The target is an exonuclease from Pseudomonadota.

Target sequence: MTDSSPSTTLPYIIDVEASGFGRGSYPIEIGIARPDGSLAAWLIRPEPDWQHWDPSAQEIHGISRNQLVQEGLPVAQVADALNEELRGQTVYSDSWGFDSSWIALLFYHAHRLQGFKIDALTKLLSEQQTQAWGQMKHQVIQELKITRHRASSDAHMLQHTFKRAAHVRNQV

Starting minibinder sequence: MLSLEDMKDWSDEDIKNYLEKGLKYYYDKAVGPGGEEPTEEDLEKFFNYRELRFEFYDELEENQ

Here is the predicted structure of the unmutated complex.
């Protein structure tokens, strides 16, 4: 939120946790930060063919494959929930090339058309803000004391970083 | 679509840029609402760029 300006609408922010990086990887959790500051997350039951698993990624997010099988929602349910929430919107990602591809894989296996677009958060930032983004993100991670990277907590962190970035353009 | 062998003499940055441009181009054609009717061919090309991009990053990890 800008300090003395008229209200500024925050973007939808999306983050995706995956089975790992690499061929055969798939999304395991999707999180969003809404413009009003609220969060949502969906855990995804792997499709039968989704067997990739990177133990180092599990160290980061803390989710076991067995948890996904037992607690995750079917891909069609997740796709329908995302479409209901985001239809007609553009949602923004800090890692567009990976997140967009994992979401597209989800919708492909769900047999649903994706009703929204994902774009890069950097499109909302000035060059100066983009150059400072990584440092601000690191500071926010430390301030929020994030120790496990779950999709909604990462989306929250990105939203907080986005609000902080607004102050980079101020010349006091 | 070029293969990684076709790009063997390219810098890593040039390969990254090529793959990201291809991924974005077919994303805009085949994924999400855009007023266009996506073809199965365009969606296949999007996923082909996705797979090649993952392969490239896997090779970078192995060479580190």
């Amino acid at each position: 939120m800008t300090d003395s300006s008229p209200s500024t609408t925050l973007p939808y922010i999306i983050d995706v946790e995956a089975s790992g990086f690499g061929r055969g990887s798939y999304p395991i959790e999707i999180g969003i930060a809404r413009p009003d500051g609220s969060l949502a997350a969906w855990l995804i039951r792997p499709e039968p063919d989704w067997q990739h698993w990177d133990p180092s990624a599990q160290e980061i997010h803390g989710i076991s494959r067995n948890q996904l099988v037992q607690e995750g929602l079917p891909v069609a349910q997740v796709a329908d929930a995302l479409n209901e929430e985001l239809r007609g919107q553009t949602v923004y990602s800090d890692s567009w090339g990976f997140d967009s591809s994992w979401i597209a894989l989800l919708f492909y296996h769900a047999h649903r058309l994706q009703g929204f677009k994902i774009d890069a958060l950097t499109k909302l930032l000035s060059e100066q803000q983009t150059q400072a983004w990584g440092q601000m993100k690191h500071q926010v991670i430390q301030e929020l004391k994030i120790t496990r990277h779950r999709a909604s907590s990462d989306a929250h962190m990105l939203q907080h970083t986005f609000k902080r970035a607004a102050h980079v353009r101020n010349q006091v | 679509m070029l293969s990684l062998e076709d790009m063997k003499d390219w810098s890593d940055e040039d390969i990254k840029n090529y793959l990201e441009k291809g991924l974005k181009y077919y994303y805009d054609k085949a994924v999400g609402p855009g007023g266009e009717e996506p073809t199965e061919e365009d969606l296949e090309k999007f996923f082909n760029y996705r797979e090649l991009r993952f392969e490239f990053y896997d090779e970078l990890e192995e060479n580190q």

All structures and changes in binding described here are computational predictions, and none has been confirmed by measurement.

Mutant 1 changes the binder's L to Y at position 23 and Y to F at position 57. Once these edits are made, the predicted interaction with the target is strengthened. In helix 1, L23 lies against target W96 and G97, whereas Y23 rests on W96 and S101 and hydrogen bonds to S100 and the S101 backbone. In helix 2, position 57 keeps its contact with target F98. The new hydrogen bonds are a plausible source of the gain, although this mutant does not separate the edits. Both are kept, and this design becomes the reference, the best so far and the basis for further edits.

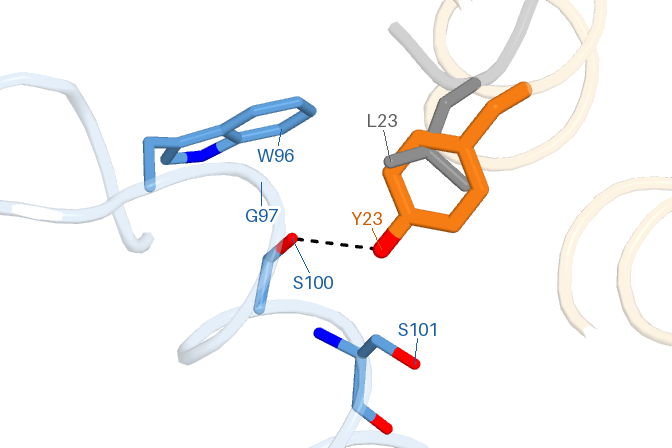
L to Y at position 23, with the old side chain in gray, the new one in orange and target W96, G97, S100 and S101 in blue. The close-ups each come from a single predicted structure, whose polar contacts are dashed; some don't hold up in repeat predictions, and the text doesn't count them.

Mutant 2 combines E to N at position 36 with R to E at position 53. In terms of predicted binding, the pair makes the binder inferior to the reference. Loop residue E36 only grazes target L113, while R53 in helix 2 hydrogen bonds to the backbone of target G97. Neither replacement holds a steady contact. Glutamate cannot donate that hydrogen bond, which may explain the decline.

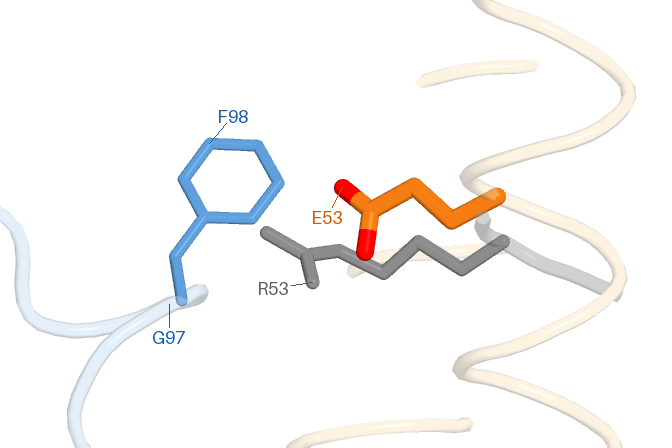
R to E at position 53, beside target G97 and F98.

Mutant 3 carries R to P at position 50 and E to D at position 55, which seem to diminish predicted affinity sharply. In the reference, R50 hydrogen bonds to target S25 and S101 and lies against L105, while E55 forms a salt bridge with target R23. The mutant cannot be placed reliably on the target. Proline probably distorts helix 2, though the shorter acid may also contribute.

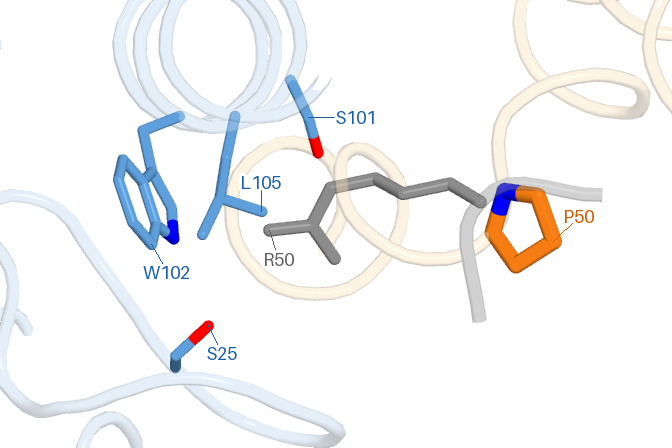
R to P at position 50, overlaid on the reference pose, with target S25, S101, W102 and L105.

Mutant 4 has R to T at position 50 and E to L at position 51. For binding to the target, the combination is predicted to be highly detrimental. No dependable binding mode emerges. Threonine is probably too short to reproduce the R50 hydrogen bonds, and leucine cannot replace the salt bridge between E51 and target R23.

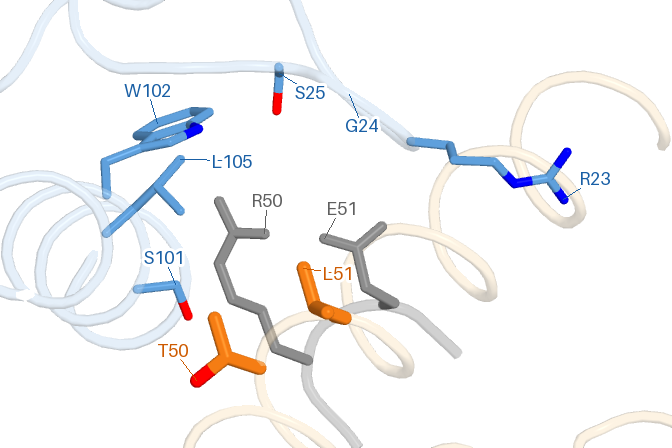
R to T at position 50 and E to L at position 51, with target R23, G24, S25, S101, W102 and L105.

Mutant 5 introduces R to E at position 50 and E to D at position 51. Once they are made, the modelled interaction is severely undermined. E50 still touches and hydrogen bonds to target S101, but lacks arginine's bonds to the S25 and S101 backbones and its contact with L105. The shorter D51 hardly reaches target R23, so the lost salt bridge may add to the cost.

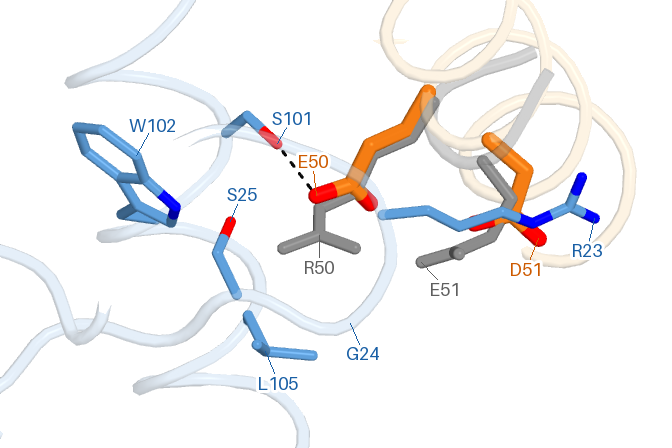
R to E at position 50 and E to D at position 51, with target R23, G24, S25, S101, W102 and L105.

Mutant 6 has a single edit, F to I at position 47. In terms of binding the target, it is expected to make the binder far inferior to the reference. F47 in helix 2 sits against target L105 and Y108, and with isoleucine the binder's placement becomes uncertain. This patch appears to need the reach and flat face of a ring as well as hydrophobicity.

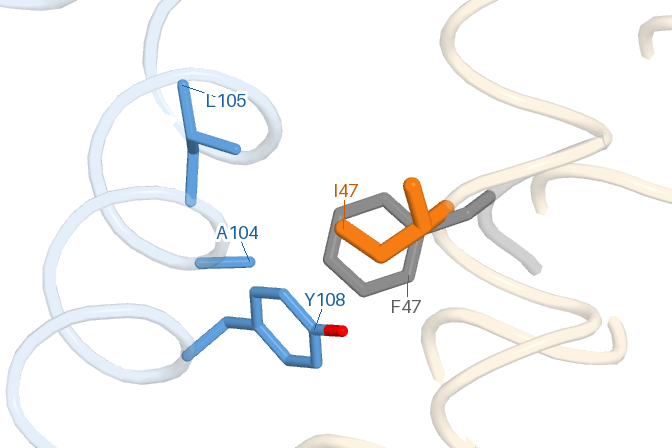
F to I at position 47, beside target A104, L105 and Y108.

Mutant 7 pairs Y to F at position 23 with R to F at position 50, and computed affinity seems to fall steeply. Phenylalanine lacks the groups through which Y23 and R50 hydrogen bond to target S25, S100 and S101. No reliable complex is obtained, and the loss cannot be assigned to either edit alone.

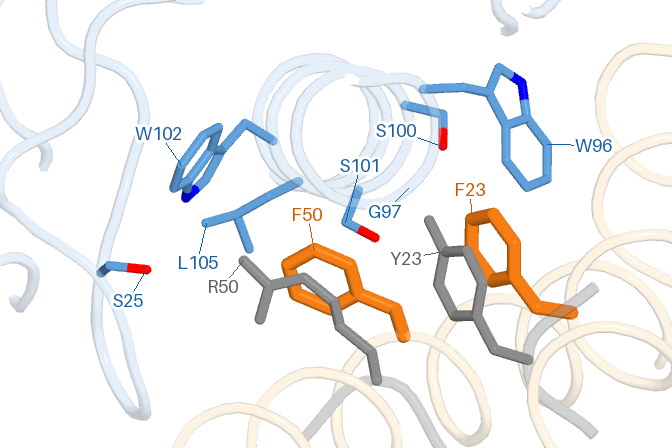
Y to F at position 23 and R to F at position 50, with target S25, W96, G97, S100, S101, W102 and L105.

Mutant 8 changes only R to I at position 50. For predicted binding, the edit is strongly detrimental. I50 still leans on target S101 but gives up the hydrogen bonds to S25 and S101 and the contact with L105. A new contact between binder F54 and target W102 apparently does not compensate. Mutant 1 remains the reference.

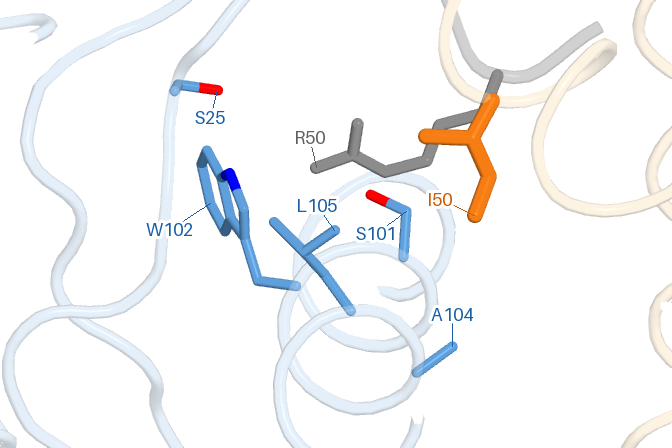
R to I at position 50, with target S25, S101, W102, A104 and L105.

Mutant 9 carries G to D at position 34 and F to G at position 54. Once both are made, the predicted interaction is greatly strengthened. Loop position 34 has no lasting target contact before or after. F54 in helix 2 lies against target G22, R23, F98 and S101, whereas G54 forms a backbone-to-backbone hydrogen bond with R23, and binder F57 gains a contact with target F21. Removing the ring may let the helix settle closer to this target loop, although neither edit is tested alone. This mutant becomes the reference.

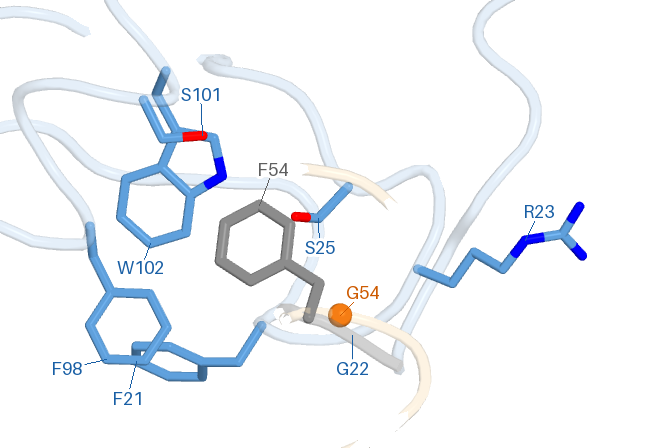
F to G at position 54, with target F21, G22, R23, S25, F98, S101 and W102.

Mutant 10 combines P to F at position 38 with G to E at position 54. In terms of modelled binding, these edits leave the binder far inferior to the reference. Loop residue P38 only brushes target L113, while G54 makes the backbone bond to target R23. The mutant has no well-defined position on the target. A side chain at 54 may obstruct the close approach, and losing proline could also alter the binder's loop.

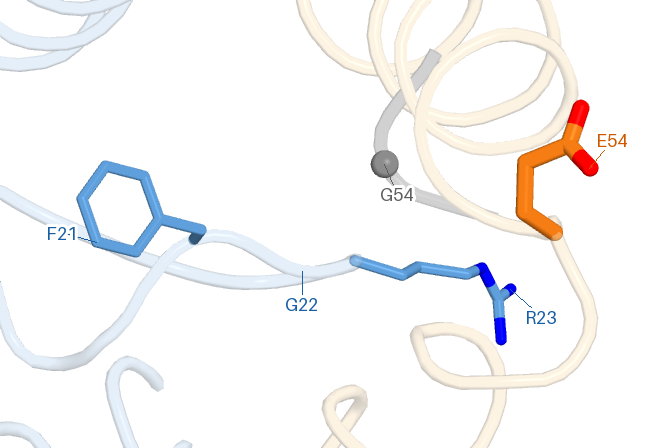
G to E at position 54, overlaid on the reference pose, with target F21, G22 and R23.

Mutant 11 has Y to W at position 27 and G to S at position 54, which seem to reduce predicted affinity greatly. In the reference, Y27 in helix 1 rests on target W96 and S100. The mutant yields no trustworthy complex. Tryptophan may be too bulky there, or even serine may crowd the backbone contact with target R23.

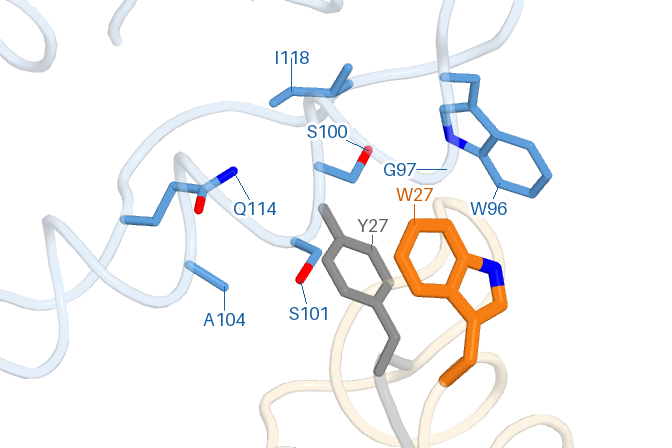
Y to W at position 27, with target W96, G97, S100, S101, A104, Q114 and I118.

Mutant 12 repeats F to I at position 47 on the current reference. For binding to the target, the edit is computed to be highly detrimental. The ring that meets target L105 and Y108 is gone, and placement is again uncertain. The edits at positions 34 and 54 do not appear to relieve the need for it.

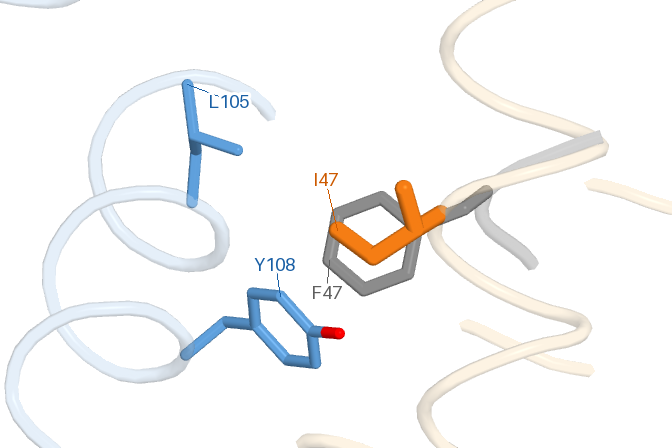
F to I at position 47, beside target L105 and Y108.

Mutant 13 reverts Y to L at position 23. Once this edit is made, the predicted interaction is badly undermined. Leucine only skims target W96 and G97 and makes neither of tyrosine's hydrogen bonds to S100 and S101. Binder R50 also loses its bond to target S101. This single edit isolates the value of Y23 and supports its proposed role in mutant 1.

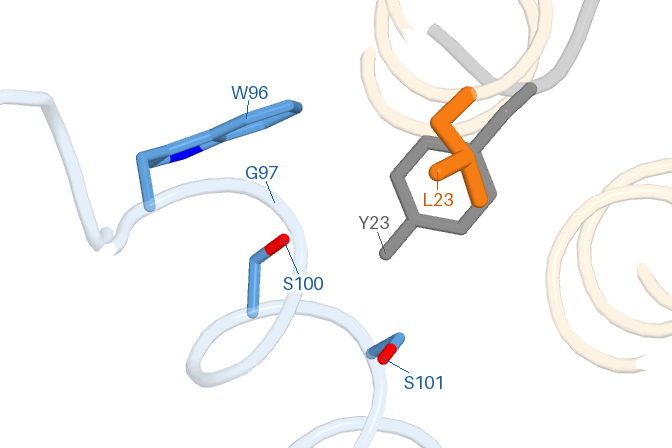
Y to L at position 23, with target W96, G97, S100 and S101.

Mutant 14 repeats R to I at position 50. In terms of binding the target, the edit is predicted to make the binder superior to the reference. I50 keeps only a nonpolar contact with target S101, and binder F57 leaves target F98, but binder R53 now lies on F98 and hydrogen bonds to S101. The same edit has the opposite effect in mutant 8, which differs only at positions 34 and 54. With F54 gone, R53 may have room to take over part of the role of R50. This mutant becomes the reference.

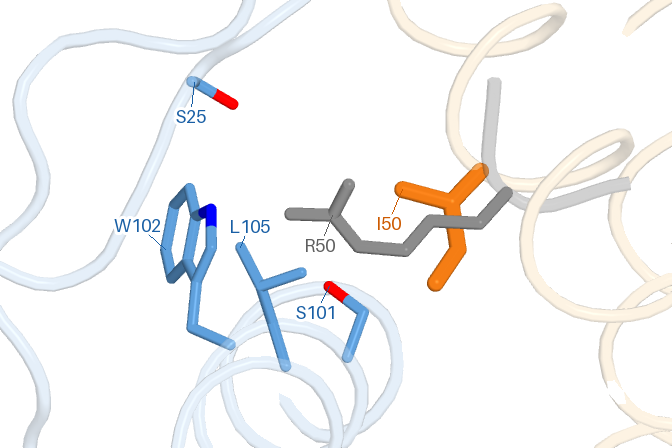
R to I at position 50, with target S25, S101, W102 and L105.

Mutant 15 combines Y to L at position 23 with F to I at position 47, and together they seem to diminish modelled affinity greatly. L23 loses tyrosine's hydrogen bonds and scarcely meets target S101, while I47 retains target Y108 but not L105. Binder E51 also trades its salt bridge with target R23 for a hydrogen bond to the G24 backbone. The result agrees with those of the separate edits.

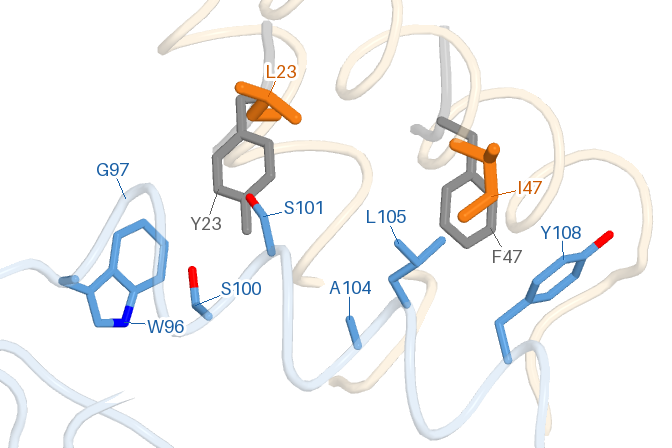
Y to L at position 23 and F to I at position 47, with target W96, G97, S100, S101, A104, L105 and Y108.

Mutant 16 changes R to M at position 53. For predicted binding, this edit is severely detrimental. R53 hydrogen bonds to target S101 and the G97 backbone and rests on F98, whereas methionine keeps no stable contact. A long side chain appears insufficient without arginine's hydrogen bond donors, consistent with mutant 2.

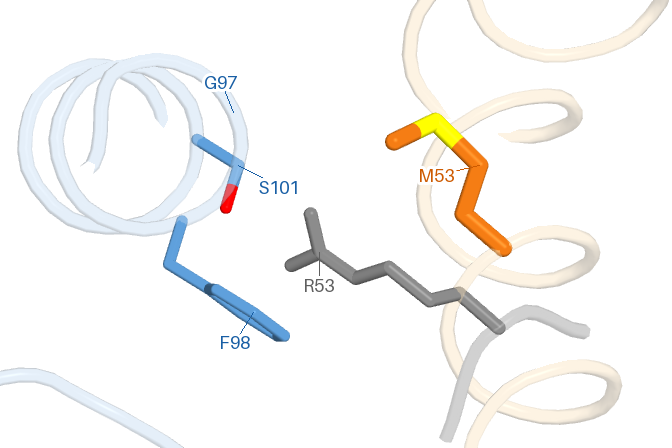
R to M at position 53, beside target G97, F98 and S101.

Mutant 17 changes F to W at position 47. Once the edit is made, the computed interaction is greatly weakened. W47 does not maintain the contacts with target L105 and Y108, and the binder shifts on the target. Taken with the isoleucine mutants, this suggests a site that fits a phenyl ring and tolerates neither a smaller branched group nor a larger ring system.

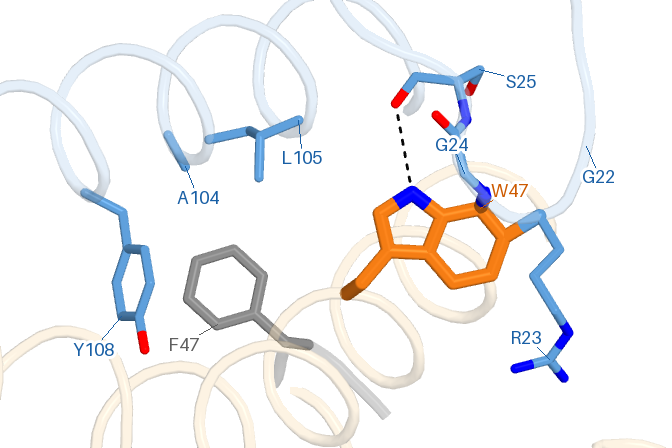
F to W at position 47, with target G22, R23, G24, S25, A104, L105 and Y108.

The best design overall is mutant 14, which has a confidently modelled interface and is predicted to bind far better than the starting design. It carries L to Y at position 23, G to D at position 34, R to I at position 50, F to G at position 54 and Y to F at position 57.

Final sequence: MLSLEDMKDWSDEDIKNYLEKGYKYYYDKAVGPDGEEPTEEDLEKFFNYIELRGEFFDELEENQ

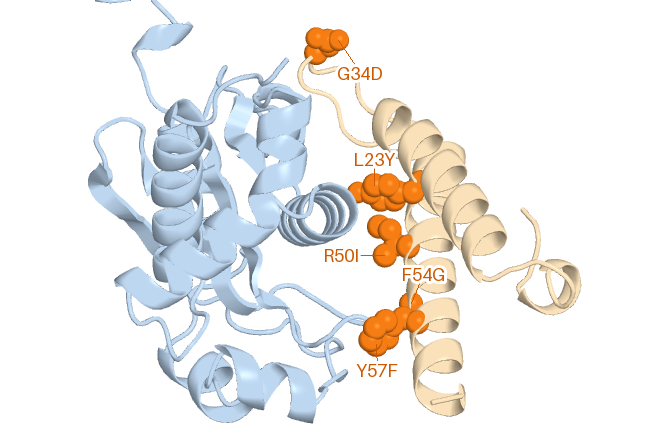
The final complex, with the target in pale blue, the binder in pale orange and the side chains that differ from the start as orange spheres.

The predictions favor a binder that covers the target's helical surface from W96 to Y108 and closely approaches its loop from F21 to R23. Single edits give the firmest support to three binder residues. Position 23 favors tyrosine, which combines a ring against target W96 with hydrogen bonds to S100 and S101. Position 47 favors phenylalanine against target L105 and Y108. Position 53 favors arginine, which lies on target F98 and hydrogen bonds to G97 and S101.

At the target loop, the favored arrangement has glycine at binder position 54, E51 and E55 paired with target R23, and F57 against target F21, although this evidence comes from combined edits. Position 50 depends on its surroundings: arginine is preferred in the design with G34 and F54, and isoleucine in the one with D34 and G54.

The predictions disfavor leucine at position 23, isoleucine or tryptophan at 47, and side chains that cannot donate hydrogen bonds at 53. Less certainly, they also argue against proline within helix 2, adding a side chain back at 54, and shortening or removing the acids that face target R23.